The antibody Fv covers a surface of the Bacillota acyl-coenzyme A thioesterase THEM4 that runs from the N-terminal helical region across neighbouring strands and loops.

Target sequence: MENALDAMLARGEHTFWNYLGCEYISGDQNEVKIELDAQEHHTNSLGIIHGGVLTSLMDQAMGMVATARKNLDSCVTTNLNVHFMSPMKQGRLFVSAIILHEAGRSLTSQARIHDSEGNLGCMATGSFRVIQRKS

Starting design: VH: EVQLVQSGAEVKKPGESLKISCKGSGYSLIFYRVGWVRQMPGKGLEWMGDIYFSRGSTYYSEKFKVQVTISADKSISTAYLQWSSLKASDTAMYYCARTDSRANRAFAYWGQGTLVTVSS VL: DIVMTQTPLSLSVTPGQPASISCRSSQSLIFYDGKDALHWYLQKPGQSPQLLIYEASNRFEGVPDRFSGSGSGTDFTLKISRVEAEDVGVYYCMQSLYTRKTFGQGTKVEIK

Predicted structure:
């Protein structure tokens, strides 16, 4: 077993991760990158990417970097604050998340989504709490 | 350790089909991309395309997009490169390579190569 | 597609001397995260390519510290501070800015 991210990805194969269509790119204890090739079913009734999809991607990436930071432990989301700054269209979305602060069992992280032209479309901050995995 | 083992050398005639394979260290391939790289005799490296194992999503070089098919069987950790009709100009060494989480999109681990010779 | 141009295409070096290889891209390789999507590989005679440097300047694990990468945007350099016999081979840069990748032509490094 290489690290907590490999274990998390293994556990997630038949979960929302794969249903959403996420692709893992890279990660360590400081930063995680994932991508989604957004399809028509990810759009809302206006034909732009659904805010829930963008939120889910950022939550996923932030949870992953929090888990990588704590190695072997799991984290749960306790708060998300999302800013949708520009409409995002169908196509490949680039998601990055970093740790901003760590105190005890609490982590604060930030995520961003860019399009294939490098334009920033949304960002989020999130709070996560460390939990122990059941044996 | 990450290890990629490719199928053996092939000698084929123009018009024949071919499917070559790249088998990796079990579980680790599922969450990474495996790419195929061509090297014609005496020439440089050319990226042909890659595949993300978990979902089977592919990207192709425009040059190779209609000439080959890239696929994977994640149950046996194997990627494939496939031609429906080979040409003499397909004579080359073909490498598979896997990305790594530390090297952000770079091909960190490489197979030993499969030599394909197409001649009448 | 993004064109990658390497210079020189061939280089003969006396053992123990430095070597420098240049790679230029047809457009900026700075990705959305501020990092350059440029990587360096070595293919030794009769062997598969191996990763040396990723994201312009980071040595991959196990790569000797005599290899260093620098540059940003469109201009990149791979340096070998003291060339050894085992460093003979063809060096390639590769861009991975988005979904499509492109290799440079290669630079053959030989010992005099």
């Amino acid at each position: 077993m290489e690290n907590a991210l490999d274990a998390m990805l293994a556990r997630g194969e038949h979960t929302f991760w794969n249903y959403l269509g996420c692709e893992y790119i890279s990660g360590d204890q400081n930063e995680v990158k994932i991508e989604l090739d957004a399809q028509e079913h990810h759009t809302n009734s206006l034909g732009i990417i659904h805010g829930g999809v963008l939120t889910s991607l950022m939550d996923q990436a932030m949870g992953m970097v929090a888990t990588a930071r704590k190695n072997l432990d799991s984290c749960v989301t306790t708060n998300l604050n999302v800013h949708f700054m520009s409409p995002m269209k169908q196509g490949r979305l680039f998601v990055s998340a970093i740790i901003l602060h760590e105190a005890g069992r609490s982590l604060t992280s930030q995520a961003r989504i860019h399009d294939s032209e490098g334009n920033l479309g949304c960002m989020a901050t999130g709070s996560f709490r460390v939990i122990q995995r059941k044996s | 350790e990450v290890q990629l083992v490719q199928s053996g050398a092939e000698v084929k005639k123009p018009g024949e089909s071919l499917k070559i394979s790249c088998k990796g260290s079990g579980y680790s391939l599922i969450f990474y991309r495996v790419g195929w790289v061509r090297q014609m005799p005496g020439k440089g490296l050319e990226w042909m395309g890659d595949i993300y194992f978990s979902r089977g999503s592919t990207y192709y070089s425009e040059k190779f997009k209609v000439q080959v098919t890239i696929s994977a069987d994640k149950s046996i950790s194997t990627a494939y490169l496939q031609w429906s009709s080979l040409k003499a100009s397909d004579t080359a060494m073909y490498y598979c390579a896997r990305t790594d989480s530390r090297a952000n999109r770079a091909f960190a681990y490489w197979g030993q190569g499969t030599l394909v010779t197409v001649s009448s | 597609d993004i064109v990658m141009t390497q210079t020189p295409l061939s280089l003969s070096v006396t053992p123990g001397q430095p070597a420098s290889i240049s790679c230029r891209s047809s457009q900026s390789l700075i990705f959305y995260d501020g990092k350059d999507a440029l990587h360096w590989y070595l293919q030794k005679p009769g062997q598969s390519p191996q990763l040396l440097i990723y994201e312009a300047s980071n040595r991959f694990e196990g790569v000797p510290d005599r290899f260093s990468g620098s540059g940003s945007g469109t201009d990149f350099t791979l340096k070998i501070s003291r060339v050894e016999a085992e460093d003979v081979g063809v060096y390639y840069c590769m861009q991975s800015l988005y979904t499509r990748k492109t290799f440079g032509q290669g630079t053959k490094v030989e010992i005099k």

All structures and outcomes here are computational predictions, not laboratory measurements. Numbering is sequential along each chain; binder residues are marked heavy or light, and unmarked residues belong to the target.

The first variant changes S to T at heavy position 54 and Y to F at heavy 59. The serine grazes N18, while the tyrosine rests against R92 and hydrogen-bonds to it. Predicted binding is about the same as for the starting design, which is retained. Threonine still grazes N18 and phenylalanine still meets R92, suggesting that the hydrogen bond is dispensable.

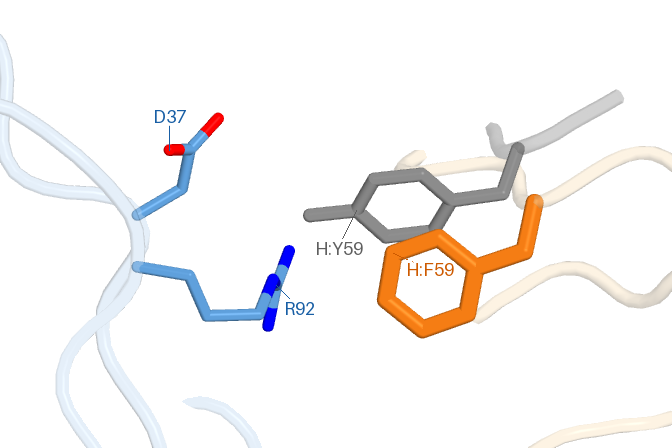
Heavy Y to F at position 59, with the old side chain gray, the new one orange, and target D37 and R92 blue. Here and below, any dashes link polar atoms that lie close in one sampled model; only those that persist from model to model count as bonds in the text.

Y to K at heavy 52 accompanies R to S at heavy 55. The tyrosine lies against E23 and hydrogen-bonds to the Y24 backbone; the arginine contacts G21 and bonds to the N18 backbone. The modelled interface binds far worse. No reliable pose emerges, possibly because both backbone anchors are disturbed.

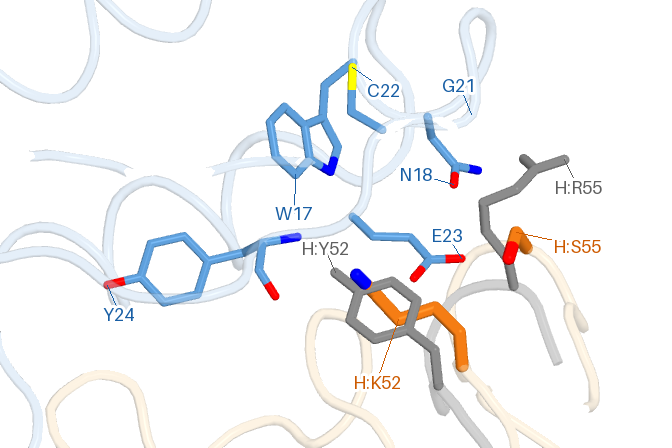
Heavy Y to K at 52 and R to S at 55, with target N18, G21, E23 and Y24.

Y to W at heavy 52 and R to L at heavy 105 replace the same tyrosine and an arginine salt-bridged to E35. The predicted result is far worse binding. The binder's placement is uncertain; extra ring bulk or the missing charge could be responsible.

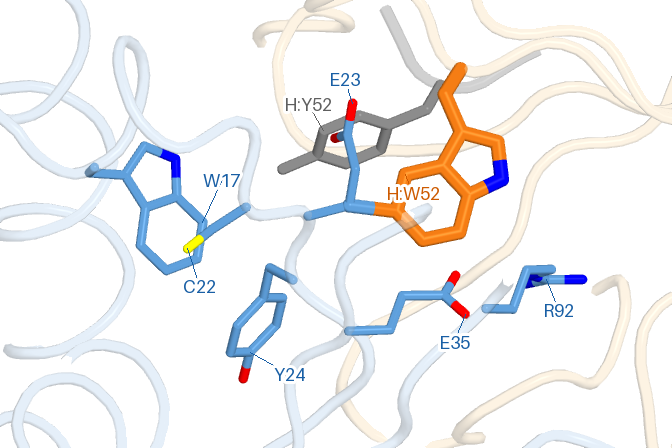
Heavy Y to W at 52, with target E23, Y24, E35 and R92.

F to D at heavy 31 replaces a ring touching L9, A10 and E13, while Y to I at heavy 52 replaces the partner of E23 and Y24. This variant is predicted to be a far weaker binder than the best design so far. Its contacts are unresolved, but aspartate plausibly suits neither the nonpolar patch nor acidic E13.

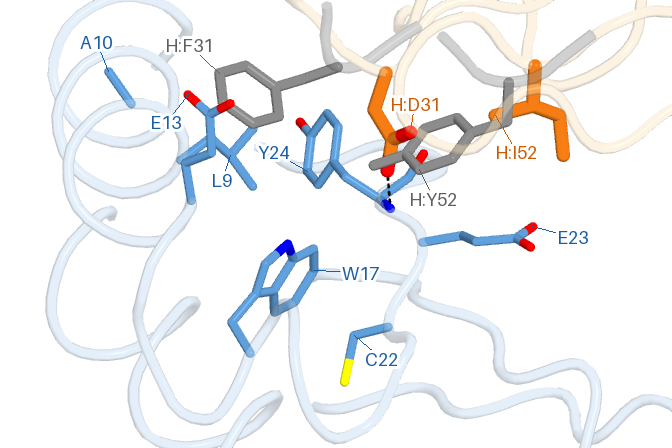
Heavy F to D at 31 and Y to I at 52, with target L9, A10, E13, E23 and Y24.

Y to Q at heavy 59 removes the ring and hydroxyl that engage R92. The computed interface binds much as before. Glutamine only brushes R92, so close contact there seems unnecessary.

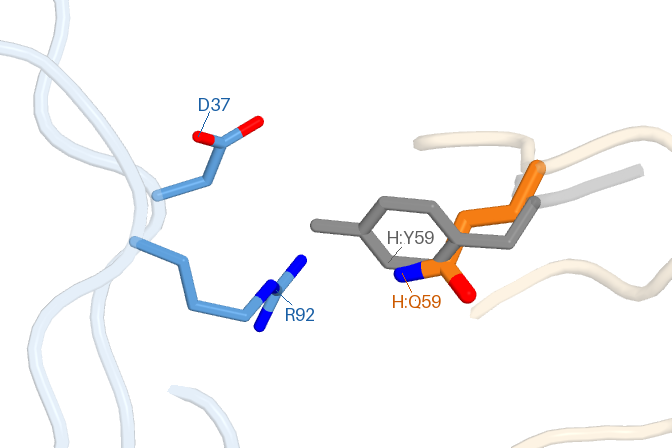
Heavy Y to Q at 59, with target D37 and R92.

Y to P at heavy 59 alters that R92 partner again, alongside Y to F at light 98, which contacts F94 and S116. Here the prediction is worse binding. Proline makes no lasting contact and phenylalanine merely skims S116, although heavy S101 gains a backbone hydrogen bond to Y24. Since heavy 59 tolerates phenylalanine and glutamine, proline's backbone constraint or the light mutation probably carries the cost.

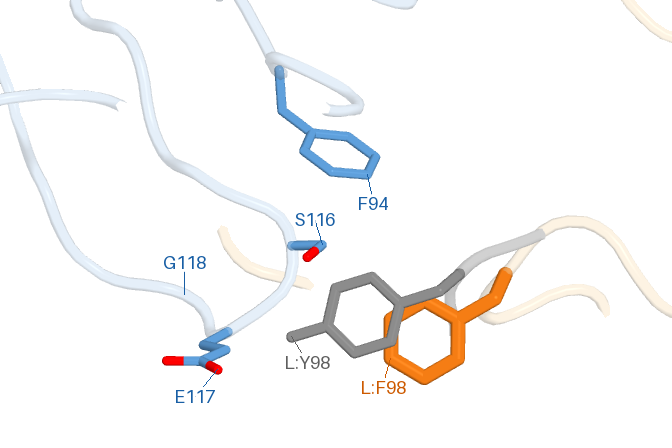
Light Y to F at 98, with target F94 and S116.

Y to H at heavy 52 joins Y to F at light 98, changing the tyrosines beside E23 and Y24 and beside F94 and S116, respectively. The variant is a weaker predicted binder. Histidine keeps E23 but loses the Y24 backbone bond, phenylalanine keeps only F94, and heavy R55 adds a hydrogen bond to N18. Either loss may outweigh that gain.

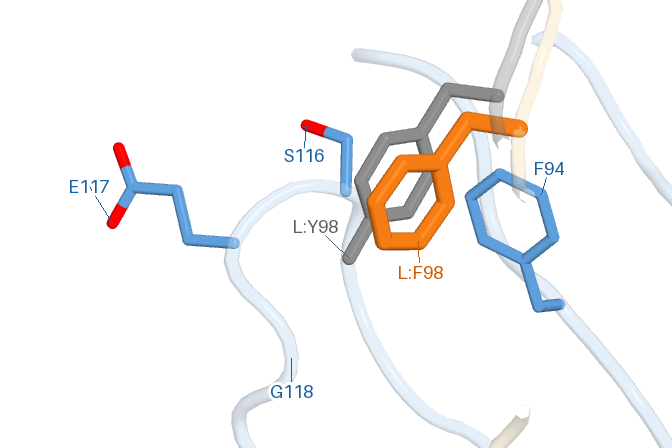
Light Y to F at 98, with target F94, S116, E117 and G118.

F to I at heavy 53, which has no stable target contact, is paired with F to Y at light 31, which rests on F94. The modelled interface binds better, and both mutations are carried forward. Isoleucine also lacks a stable contact, while tyrosine lightly touches K33, E35 and F94. Its hydroxyl may suit those charged neighbours, but the contacts do not clearly explain the gain.

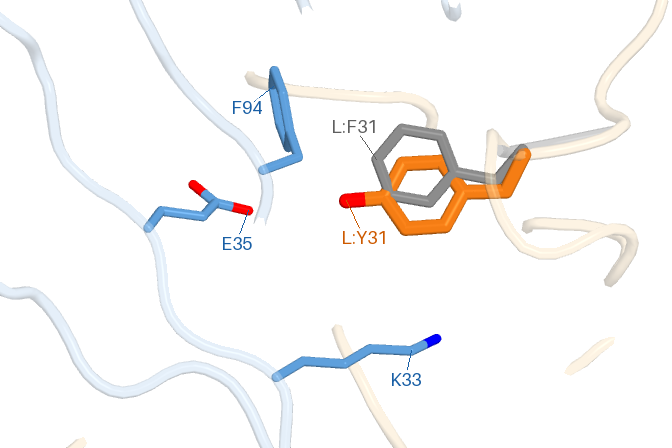
Light F to Y at 31, with target K33, E35 and F94.

Y to W at heavy 52, against E23 and Y24, recurs with K to R at light 35, whose lysine forms a salt bridge with E31 near K33. Binding is expected to be far worse. No dependable pose results; because arginine preserves the charge, tryptophan is the likelier cause.

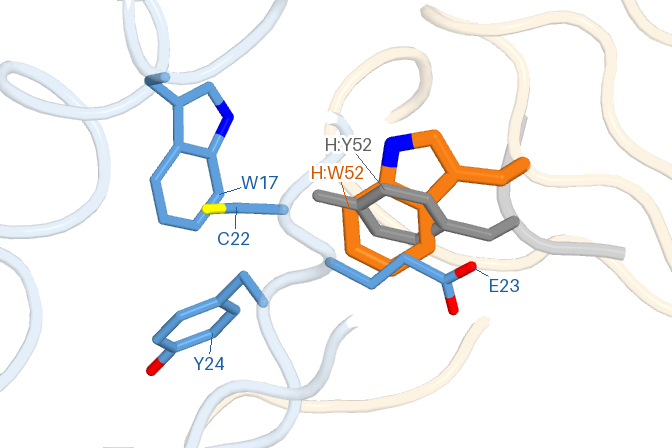
Heavy Y to W at 52, with target W17, C22, E23 and Y24.

Y to W at heavy 52 next accompanies Y to L at light 98, replacing one ring on E23 and Y24 and another on F94 and S116. The variant is modelled as a much weaker binder. Its position is again unresolved, consistent with tryptophan fitting poorly, although leucine may contribute.

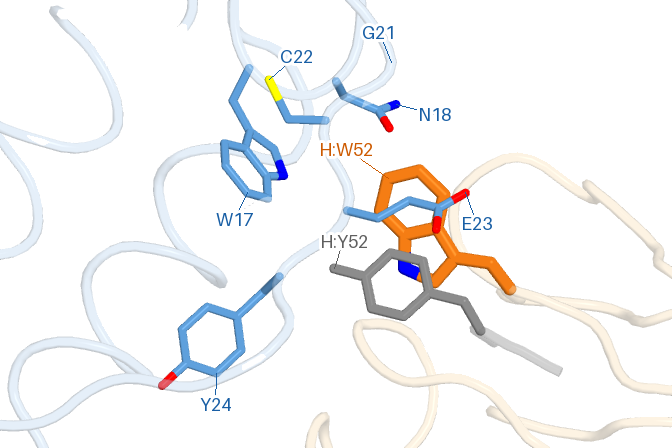
Heavy Y to W at 52, with target N18, G21, E23 and Y24.

Y to F at heavy 32 comes with R to I at heavy 55. The tyrosine touches D6 and Y24, hydrogen-bonding to D6; the arginine engages G21 and the N18 backbone. The computed interface binds about equally well, and neither mutation is kept. Phenylalanine loses steady contact, while isoleucine lies against G21 and E23. New hydrogen bonds from heavy S54 to N18 and heavy Y59 to D37, plus contact between heavy S101 and S26, may compensate.

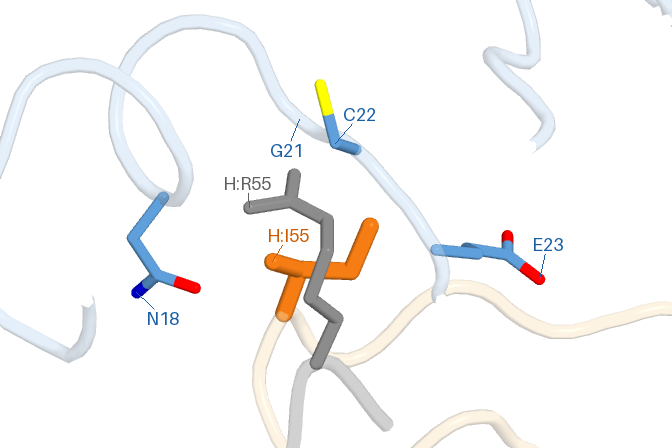
Heavy R to I at 55, with target N18, G21 and E23.

R to Y at heavy 33 replaces an arginine that forms a salt bridge with E23 and sits near R92. The prediction is better binding, making this the best design so far. Tyrosine hydrogen-bonds to both residues and rests against I25. A neutral ring probably suits this mixed-charge site by adding packing while removing repulsion from R92.

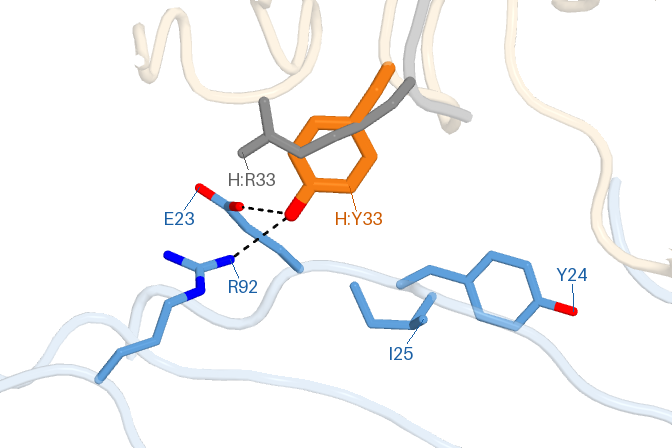
Heavy R to Y at 33, with target E23, I25 and R92.

F to I at heavy 31 and Y to H at heavy 52 replace rings contacting L9 and A10, and E23 and Y24, respectively. This is a far weaker predicted binder, with no trustworthy pose. Histidine retains a pose in its earlier pairing, so losing the heavy 31 ring may add to the damage, though the backgrounds differ.

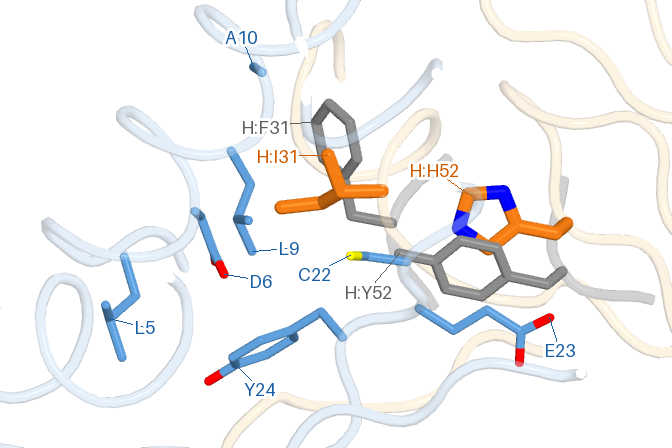
Heavy F to I at 31 and Y to H at 52, with target L9, A10, E23 and Y24.

Y to L at heavy 33 changes the residue engaging E23, I25 and R92. The modelled interface binds far worse. Leucine forms neither hydrogen bond and scarcely reaches I25; heavy Y52 also loses its packing against Y24, and heavy S54 a hydrogen bond to E13. Removing the positive charge at heavy 33 is apparently insufficient without tyrosine's reach and hydroxyl.

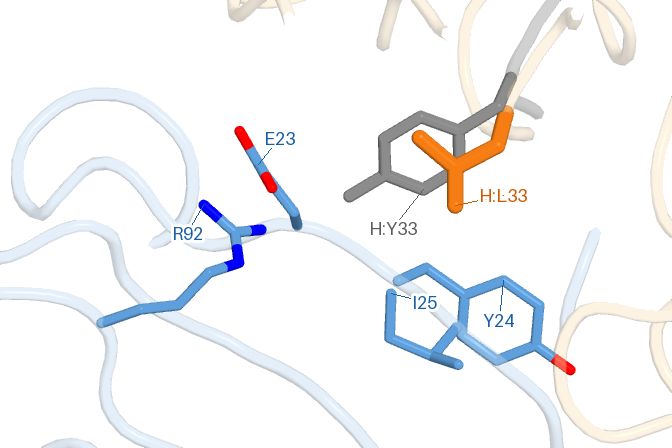
Heavy Y to L at 33, with target E23, I25 and R92.

D to S at heavy 100 accompanies N to G at heavy 104. The aspartate has no consistent target contact, and the asparagine brushes I25, S26 and K33. Predicted binding improves, and both mutations are kept. Serine grazes E2 and I25, glycine grazes I25 and S26, and light Y98 loses its packing against F94. These contacts explain little, though less negative charge near E2 or a more flexible loop might help.

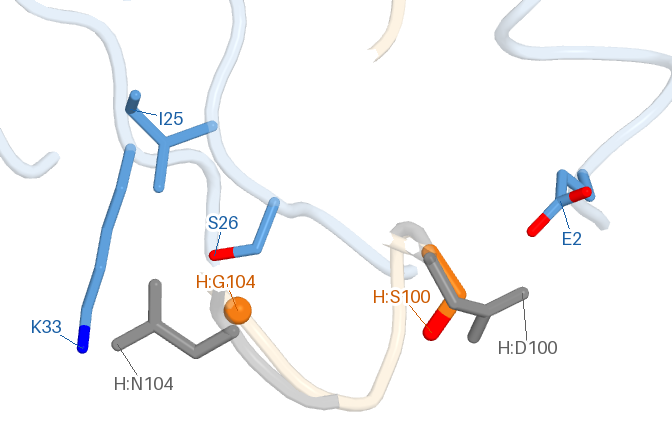
Heavy D to S at 100 and N to G at 104, with target E2, I25, S26 and K33.

The best design overall carries heavy Y33, I53, S100 and G104 with light Y31. Its interface is confidently modelled, and it is predicted to bind far better than the starting design.

Final design: VH: EVQLVQSGAEVKKPGESLKISCKGSGYSLIFYYVGWVRQMPGKGLEWMGDIYISRGSTYYSEKFKVQVTISADKSISTAYLQWSSLKASDTAMYYCARTSSRAGRAFAYWGQGTLVTVSS VL: DIVMTQTPLSLSVTPGQPASISCRSSQSLIYYDGKDALHWYLQKPGQSPQLLIYEASNRFEGVPDRFSGSGSGTDFTLKISRVEAEDVGVYYCMQSLYTRKTFGQGTKVEIK

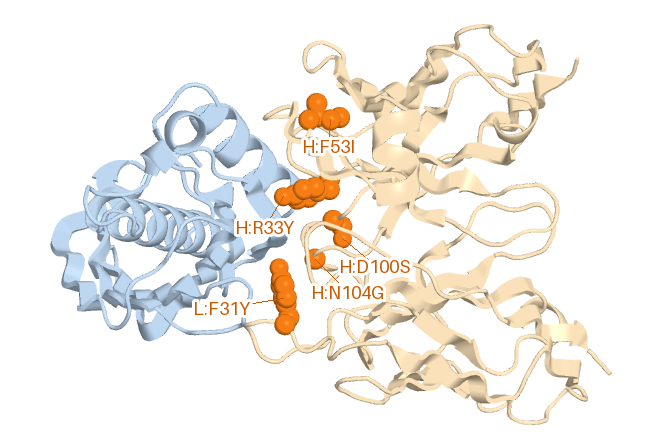
The final complex, with the target pale blue, the binder pale orange, and side chains differing from the start as orange spheres.

The predictions favor tyrosines at heavy 33 and 52, packing along the strand from E23 to I25 and hydrogen-bonding to E23, R92 and the Y24 backbone. Evidence is clearest at heavy 33, where tyrosine outperforms arginine and leucine as single changes. Every replacement at heavy 52 accompanies weaker predicted binding, although none is tested alone.

Around this centre, the favored design places aromatic heavy F31 and Y32 against the helical region, light Y31 and Y32 against F94, and light Y98 beside S116. Basic heavy K74, R98 and R105 meet E13, E2 and E35, while acidic light D33 meets K33. Small, neutral residues at heavy 100 and 104 are favored as a pair, and heavy 59 accepts phenylalanine or glutamine. The predictions discourage arginine or leucine at heavy 33 and replacing heavy Y52; more tentatively, they argue against proline at heavy 59 and against giving up heavy F31 or light Y98.